# An antibody Fv against glyceraldehyde-3-phosphate dehydrogenase

The target is glyceraldehyde-3-phosphate dehydrogenase from Bacteroidota, a glycolytic enzyme, of which the sequence here may be only one domain.

Target sequence: MKKIAINGFGRIGRAALKIITETADLEVVGINDLMSIENAAYLLKYDSNYGKYEKDVRIEGDTIVVDGKMVKYTSIREIEKLPWKDIKRISL

Starting Fv: VH: EVQLQESGAELMKPGASVKISCKATGYTSISYAMEWIKQRPGHSLEWIGEIFPANGRAYYNEKVKGKVTFTADASSNTAYMQLSSLTSEDSAVYYCARRYNSRSYWGQGTTLTVSS VL: DIELTQSPATLSVTPGDSVSLSCRASQSIGKSLHWYQQKSHESPRLLIKYATRLMSGIPSRFSGSGSGTDFTLSINSVETEDFGVYFCQQKFKPPYTFGGGTKLDIK

Structure prediction before any mutation:
């Protein structure tokens, strides 16, 4: 199981999360983007050319919960301060 | 391979309390919820609630308010469900379940019998 | 709470028959509807996630359809191993309720 963090949660980052959540050996453990967690969750659920995202998306504190999976959300401007020790990073 | 291993069957008297465990073996992530499901004989499945072992946060079906308490030990990847003030209505098979990525895992079920 | 109504409650068939099992939600749940099979004395087994996505290892004779409030599980050419109870579950919002089940019996 490889732990993945996503830096950048635009349309490509959101697409990456959707794919990884369907991939058996991968786990998304973190997202970083300067947008608010509220905007990030809203866009994940509703910003699709193909209708709403089918999975449940909700916010709990500093996490987005996607289909029962907690994903830590940060809005850190400086990449070197990201708390992703020992985590494979996808920067977008 | 991932497996969910529940504690053994329990025979209990009315008014007692019981604690059922569910241990995940193999690789699993503590960031996925562990769910608990009740099934009385001849009845449908009933979602009791879920716990996130990573932070211990639990969410309960309102129908079990005051009956059920979830706890978890993230270091041992084990979830617990305690049922209190047992009645014959609590006699059921109790499943733990976890879905992550493309897989779905269910415990073998714990049969609880409450008899006077 | 979102209620799921399954029909029929029991369906008696001969192996080789094709069947459809209905699940109706009390409000729109998009495609957040999942189908389980439970054989006697076993844990439930997830067959279909998100209304239409067949789980790995499940025979292709199983299929799911629907969106919103009306959902169908179809089994083309029922085999003897398919007898048991089928449940739908919504995971649109908590509590993640189940339907009452459809028992698939041998005629």
């Amino acid at each position: 199981m490889k732990k993945i963090a996503i830096n950048g949660f635009g349309r490509i980052g959101r697409a990456a999360l959707k794919i990884i959540t369907e991939t058996a050996d991968l786990e998304v453990v973190g997202i970083n983007d300067l947008m608010s967690i509220e905007n990030a969750a809203y866009l994940l659920k509703y910003d699709s050319n193909y209708g709403k995202y089918e999975k449940d998306v909700r916010i709990e504190g500093d996490t987005i919960v996607v289909d029962g999976k907690m994903v830590k959300y940060t809005s850190i401007r400086e990449i070197e301060k990201l708390p992703w020790k020992d985590i494979k990073r996808i920067s977008l | 391979e991932v497996q969910l291993q529940e504690s053994g069957a329990e025979l209990m008297k009315p008014g007692a309390s019981v604690k059922i465990s569910c241990k995940a073996t193999g690789y699993t992530s503590i960031s996925y919820a562990m769910e608990w499901i009740k099934q009385r004989p001849g009845h449908s499945l009933e979602w009791i609630g879920e716990i996130f072992p990573a932070n211990g946060r639990a969410y309960y079906n309102e129908k079990v308010k005051g009956k059920v308490t979830f706890t978890a030990d993230a270091s041992s990847n084990t979830a617990y469900m305690q049922l209190s003030s047992l009645t014959s209505e609590d006699s059921a098979v109790y499943y733990c379940a976890r879905r992550y990525n493309s897989r779905s895992y269910w415990g073998q079920g714990t049969t609880l019998t409450v008899s006077s | 709470d979102i209620e799921l109504t399954q029909s029929p409650a029991t369906l008696s068939v001969t192996p080789g028959d094709s069947v459809s099992l209905s699940c109706r939600a009390s409000q729109s749940i998009g495609k957040s509807l999942h189908w389980y099979q439970q054989k006697s004395h076993e844990s439930p087994r997830l067959l279909i996630k998100y209304a239409t996505r067949l789980m790995s290892g499940i025979p292709s004779r199983f299929s799911g359809s629907g969106s919103g409030t009306d959902f169908t599980l179809s089994i083309n050419s029922v085999e003897t191993e398919d007898f048991g109870v089928y449940f739908c579950q919504q995971k649109f919002k908590p509590p993640y309720t189940f339907g009452g089940g459809t028992k698939l019996d041998i005629k």

The site spans a helix end (I20 to E22), strand residues including E27, R58, V65 and M70, and loops carrying M1, E54 to D56, D67 and G68. Binder residues are marked heavy or light and numbered sequentially along each chain; unmarked residues are the target's.

All structures and outcomes here come from computer prediction, with nothing measured in an assay. Each candidate is built from and compared with the reference, the best design so far.

## 1. Light F92V

Light F92, in CDR-L3, only grazes D56. With valine, computed binding holds steady, and the reference stands. The smaller side chain grazes D56 too, suggesting that the ring adds little.

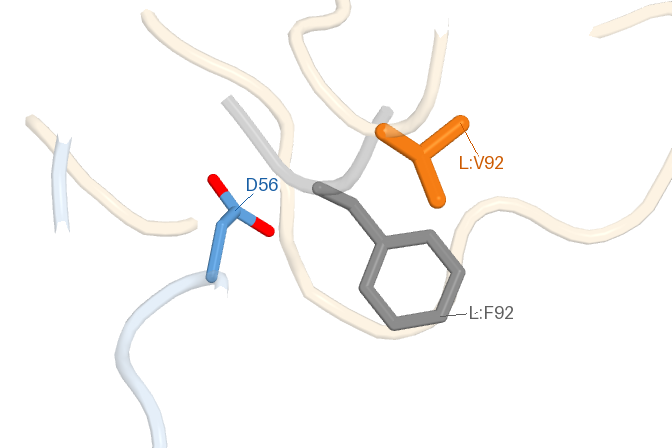
Light F92V near D56, with the old side chain gray, the new one orange and target residues blue. These views use one predicted model apiece and draw its polar contacts as dashes; the discussion ignores those that don't recur across predictions.

## 2. Heavy Y27E + heavy E50Q + light K91N

Heavy Y27 lies against M1 and hydrogen-bonds to E27, heavy E50 forms a salt bridge with R58, and light K91 brushes D56. Computed binding is about the same, so none is kept. Heavy E27 scarcely reaches M1, heavy Q50 hydrogen-bonds to R58, and light Y96 loses its bond to R58. A new bond from light N91 to D67 may offset the losses.

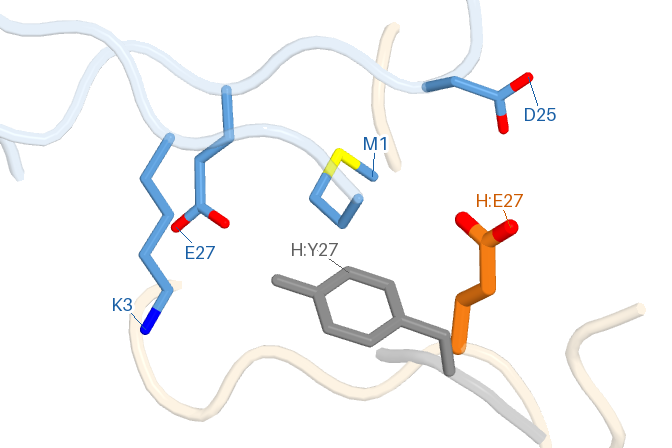
Heavy Y27E beside M1, K3, D25 and E27.

## 3. Light P94L

Light P94, in CDR-L3, has no lasting target contact. Computed binding goes up, making this the reference. Leucine rests against R58, plausibly covering the nonpolar stem of the arginine. Contacts also shift elsewhere, including a new bond from heavy S102 to the T21 backbone, so the benefit may not be purely local.

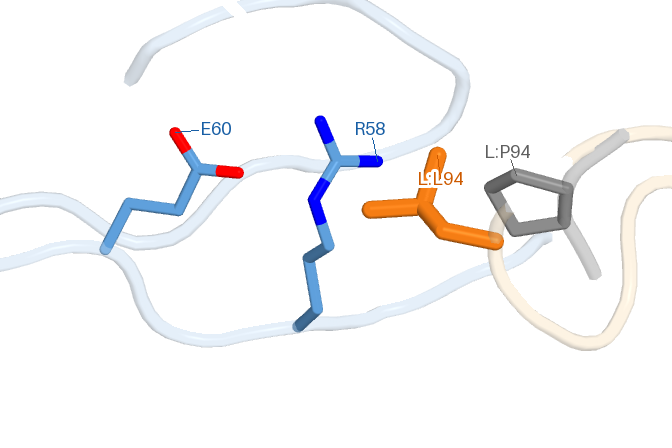
Light P94L beside R58 and E60.

## 4. Heavy Y32F + light K91L + light F92S

Heavy Y32, in CDR-H1, leans on K69, while light K91 and light F92 skim D56. Computed binding rises, and all three are carried forward. Heavy F32 contacts both E27 and K69, and heavy A33 settles against G68; the light-chain replacements remain marginal contacts. Closer packing around the target loop may help, but no substitution can take sole credit.

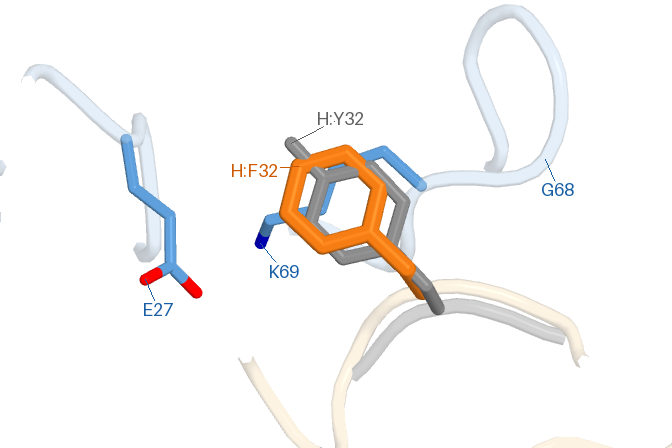
Heavy Y32F with E27, G68 and K69.

## 5. Light L91N

Light L91 makes only glancing contact with D56. Asparagine sends computed binding down and is not retained. It hydrogen-bonds to D67, but light Y50 loses its bond to K55 and light Y96 its packing on D56. The added bond apparently fails to repay the disturbance to its neighbors.

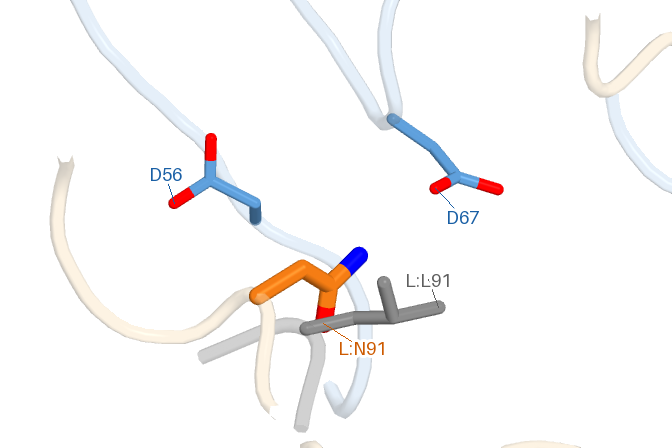
Light L91N near D56 and D67.

## 6. Heavy I30T + heavy S31L + heavy Y100I + heavy S102G

Heavy I30 has no persistent contact, and heavy S31 touches K69 and pairs backbone to backbone with M70. In CDR-H3, heavy Y100 skims M1 and A24 to L26, and heavy S102 hydrogen-bonds to E22.

Computed binding goes up, giving a new reference. Heavy L31 keeps the backbone bond while covering V29, K69 and M70, and heavy R103 now meets A24. The other replacements make little or no contact. Leucine's fit to this largely nonpolar patch is a likely contributor, though it is not tested alone.

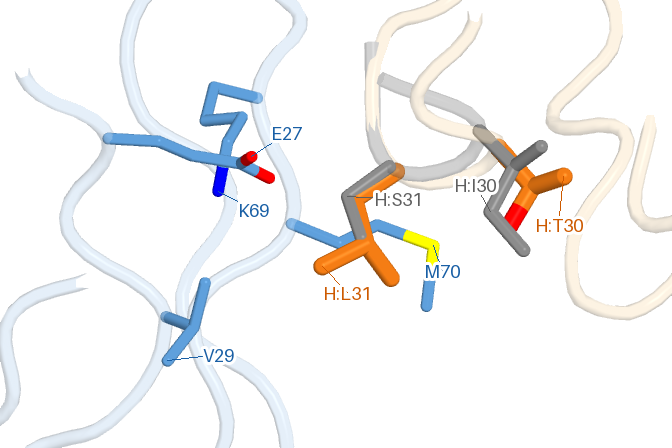
Heavy S31L + heavy I30T with E27, V29, K69 and M70.

## 7. Heavy F52D + heavy R99G + light L94F + light Y96F

Heavy F52 covers V65, G68 and M70, and heavy R99 forms a salt bridge with D67. Light L94 rests on R58, and light Y96 hydrogen-bonds to D56 and R58. Computed binding falls steeply, and the candidate is dropped. No reliable arrangement of the complex emerges. Putting charge on a hydrophobic patch while removing polar anchors probably costs too much.

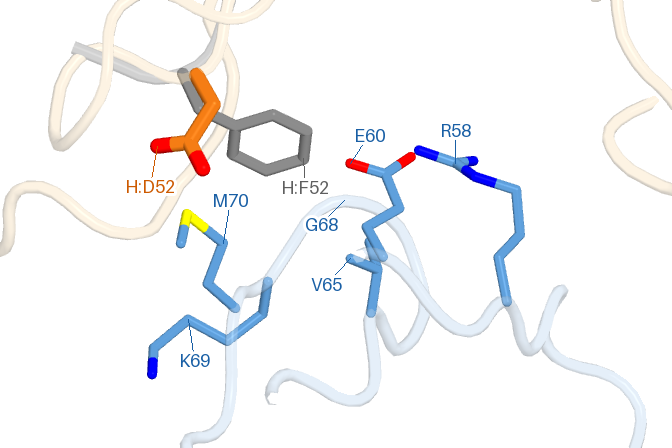
Heavy F52D, laid onto the reference pose, with R58, V65, G68 and M70.

## 8. Heavy S29Q + heavy L31S + light S32V + light S92L

Heavy S29 hydrogen-bonds to E27, and light S32 to the E54 backbone. Heavy L31 covers V29, K69 and M70, while light S92 grazes D56. Computed binding goes far down, leaving the reference in place. Both serine bonds vanish, heavy S31 falls short of V29, and light Y50 releases D67. These losses across both chains probably add up.

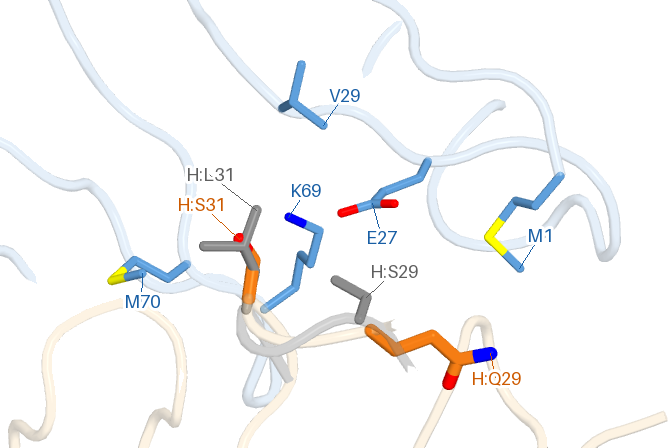
Heavy L31S + heavy S29Q with M1, E27, V29, K69 and M70.

## 9. Heavy L31D + heavy F32Y + light K93G + light L94P

Heavy L31 sits on V29, K69 and M70, and heavy F32 on E27 and K69. Light K93 brushes D56, and light L94 contacts R58. Computed binding declines, so the set is discarded. Heavy D31 gains a salt bridge with K69 but loses V29 and lies near the like-charged E27, probably a poor trade. Heavy Y32 and light P94 keep the same partners, so contacts say little about their share.

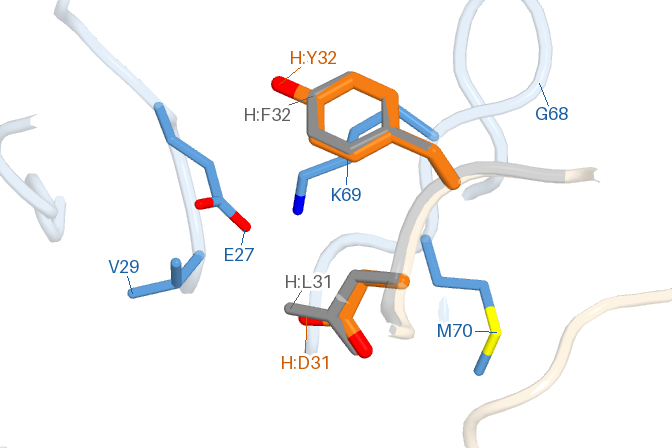
Heavy L31D + heavy F32Y with E27, V29, K69 and M70.

## 10. Heavy S29P + heavy N101L + light Y50F + light L91V

Heavy S29 bonds to E27, heavy N101 to the backbone of T23 and L26, and light Y50 to K55 and D67; light L91 skims D56. Computed binding goes down, and the reference stays. All those hydrogen bonds disappear. Heavy L101 contacts M1 instead, and light F50 still lies against E54 and K55, suggesting that packing cannot replace the polar groups.

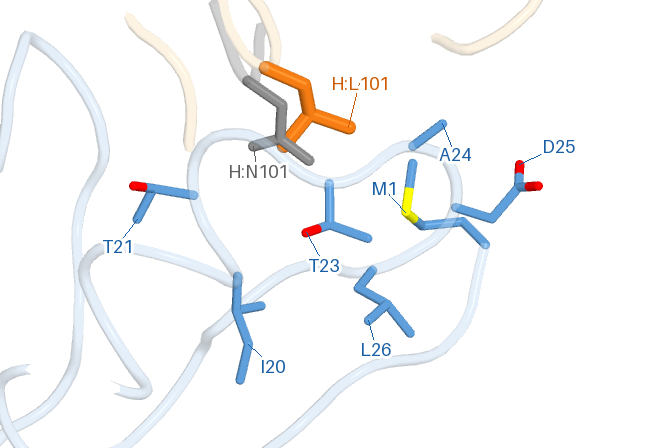
Heavy N101L with M1, T21, T23 and L26.

## 11. Heavy G102W + light L91H + light L94W

Heavy G102 hardly touches T21 and E22, light L91 grazes D56, and light L94 rests on R58. A large drop in computed binding rules this set out. The tryptophans meet E22 and R58, but heavy R103 leaves A24, light Y50 loses its K55 bond, and light Y96 stops packing on D56. The added bulk may displace these neighbors.

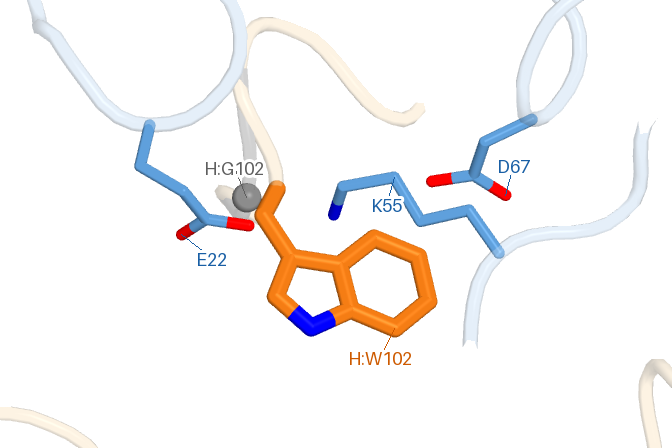
Heavy G102W with E22, K55 and D67.

## 12. Light L91I

Light L91 sits at the fringe of D56. Isoleucine leaves computed binding essentially unchanged, and leucine stays. The new side chain just reaches E54 and D56. Together with candidate 5, this suggests that aliphatic character matters here more than exact branching.

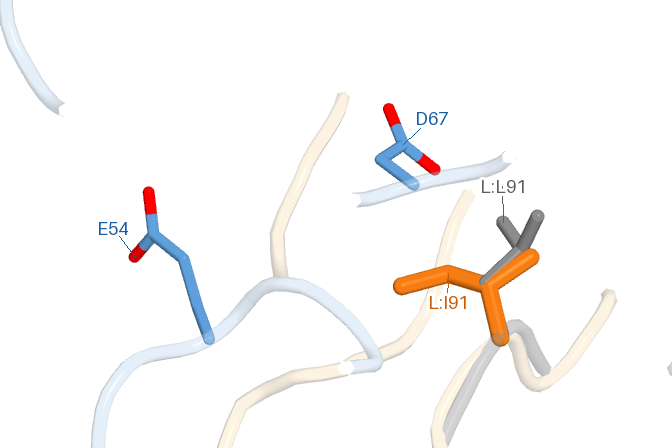
Light L91I near E54 and D67.

## 13. Light S32D + light Y50R + light Y96Q

Light S32 bonds to the E54 backbone, light Y50 to K55 and D67, and light Y96 to D56 and R58. Computed binding drops sharply, and nothing is carried forward. Light R50 forms a salt bridge with E54 but sits near positive K55, while light R53 loses its own E54 bridge. Light D32 lies against E54, and light Q96 has no stable contact. This mixed-charge surface seems to suit the neutral hydroxyl-bearing residues better.

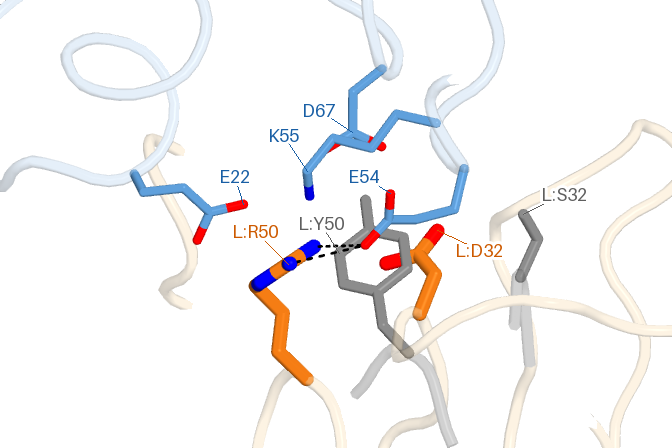
Light Y50R + light S32D with E22, E54, K55 and D67.

## 14. Heavy F52Y + heavy N55L + light Y50S

In CDR-H2, heavy F52 covers V65, G68 and M70, and heavy N55 touches M70. Light Y50 lies along E54 and K55, bonding to K55 and D67. Computed binding goes down, so the reference holds. Both heavy-chain replacements preserve their packing, and heavy Y52 adds a bond to R58. Light S50 barely reaches E54, making the lost tyrosine the likeliest cause.

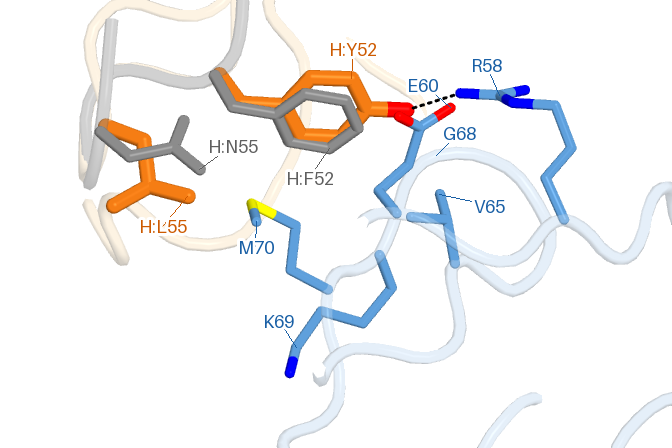
Heavy F52Y + heavy N55L with R58, V65, G68 and M70.

## 15. Heavy L31D + heavy F52P + heavy R57S + heavy N101D

Heavy L31 and heavy F52 flank M70, heavy R57 grazes E60, and heavy N101 bonds to the T23 and L26 backbone. Computed binding plunges, and the candidate is set aside. Heavy D31 again pairs with K69 close to E27, and heavy P52 retains only M70. Heavy D101 loses the backbone bonds, perhaps because aspartate lacks asparagine's hydrogen-bond donor. Reduced hydrophobic cover probably compounds the loss.

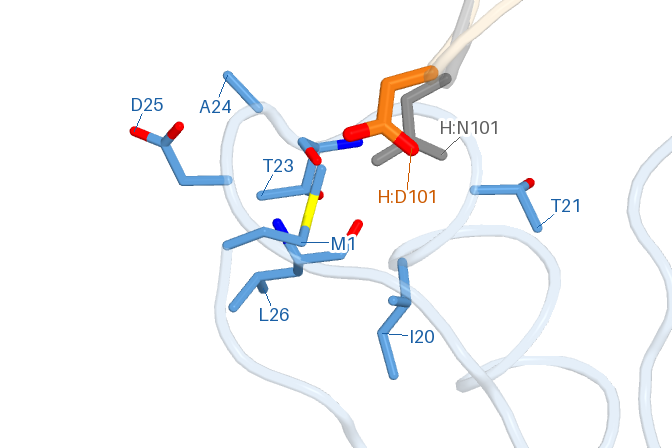
Heavy N101D with T21, T23, A24 and L26.

## 16. Heavy L31S + heavy F32E + heavy R99L + light R53D

Heavy L31 and heavy F32 pack around K69. Heavy R99 forms a salt bridge with D67, and light R53 with E22 and E54. Computed binding goes down steeply, and the reference remains. The complex cannot be modelled with confidence. Losing both arginines and placing acids near acidic target residues is a plausible explanation.

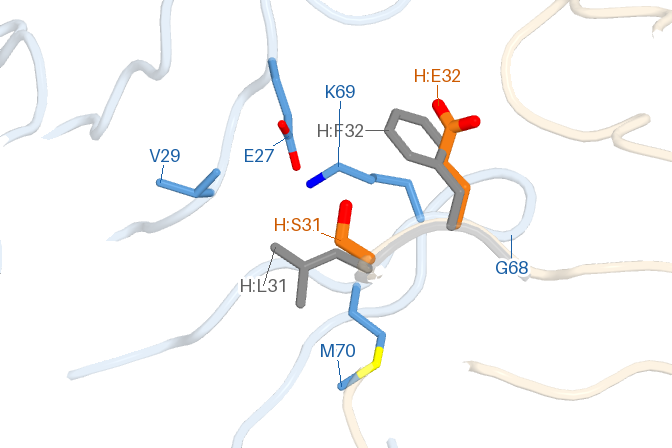
Heavy L31S + heavy F32E, laid onto the reference pose, with E27, V29, K69 and M70.

## What the target wants from a binder

The best design is candidate 6, which also carries the substitutions of candidates 3 and 4. Its computed binding is far above the start's, and its interface is predicted with confidence.

Final Fv: VH: EVQLQESGAELMKPGASVKISCKATGYTSTLFAMEWIKQRPGHSLEWIGEIFPANGRAYYNEKVKGKVTFTADASSNTAYMQLSSLTSEDSAVYYCARRINGRSYWGQGTTLTVSS VL: DIELTQSPATLSVTPGDSVSLSCRASQSIGKSLHWYQQKSHESPRLLIKYATRLMSGIPSRFSGSGSGTDFTLSINSVETEDFGVYFCQQLSKLPYTFGGGTKLDIK

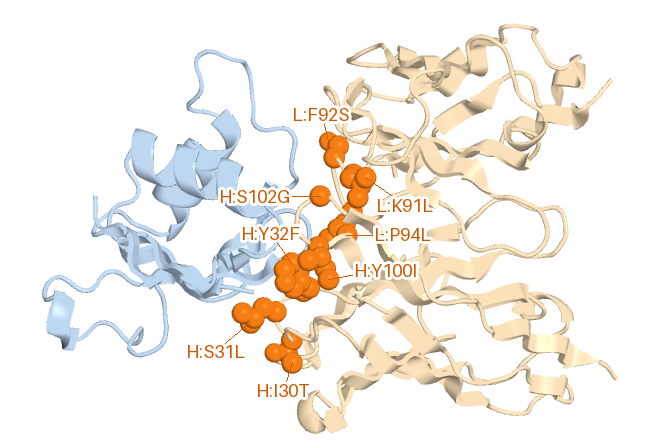
The final complex, with the target pale blue, the binder pale orange and side chains that differ from the start as orange spheres.

The predictions favor hydrophobic cover around V29, V65 and G68 to M70, supplied by leucine at heavy 31 and aromatic rings at heavy 32 and 52. They also favor leucine at light 94 against R58 and an aliphatic residue at light 91, the preferences best supported by single substitutions.

The polar anchors are inferred from contacts and combined changes. Arginines at heavy 99 and light 53 meet D67, E22 and E54. Heavy N101 bonds to the backbone at T23 and L26, serines at heavy 29 and light 32 hold E27 and E54, and tyrosines at light 50 and 96 combine packing with hydrogen bonds along E54 to R58.

The predictions disfavor sets that strip these anchors, put acids at heavy 31, 32 or 52, or bring tryptophans to heavy 102 and light 94. On this surface, where opposite charges lie close together, a new salt bridge or hydrogen bond is not enough to raise computed binding when established contacts are lost with it.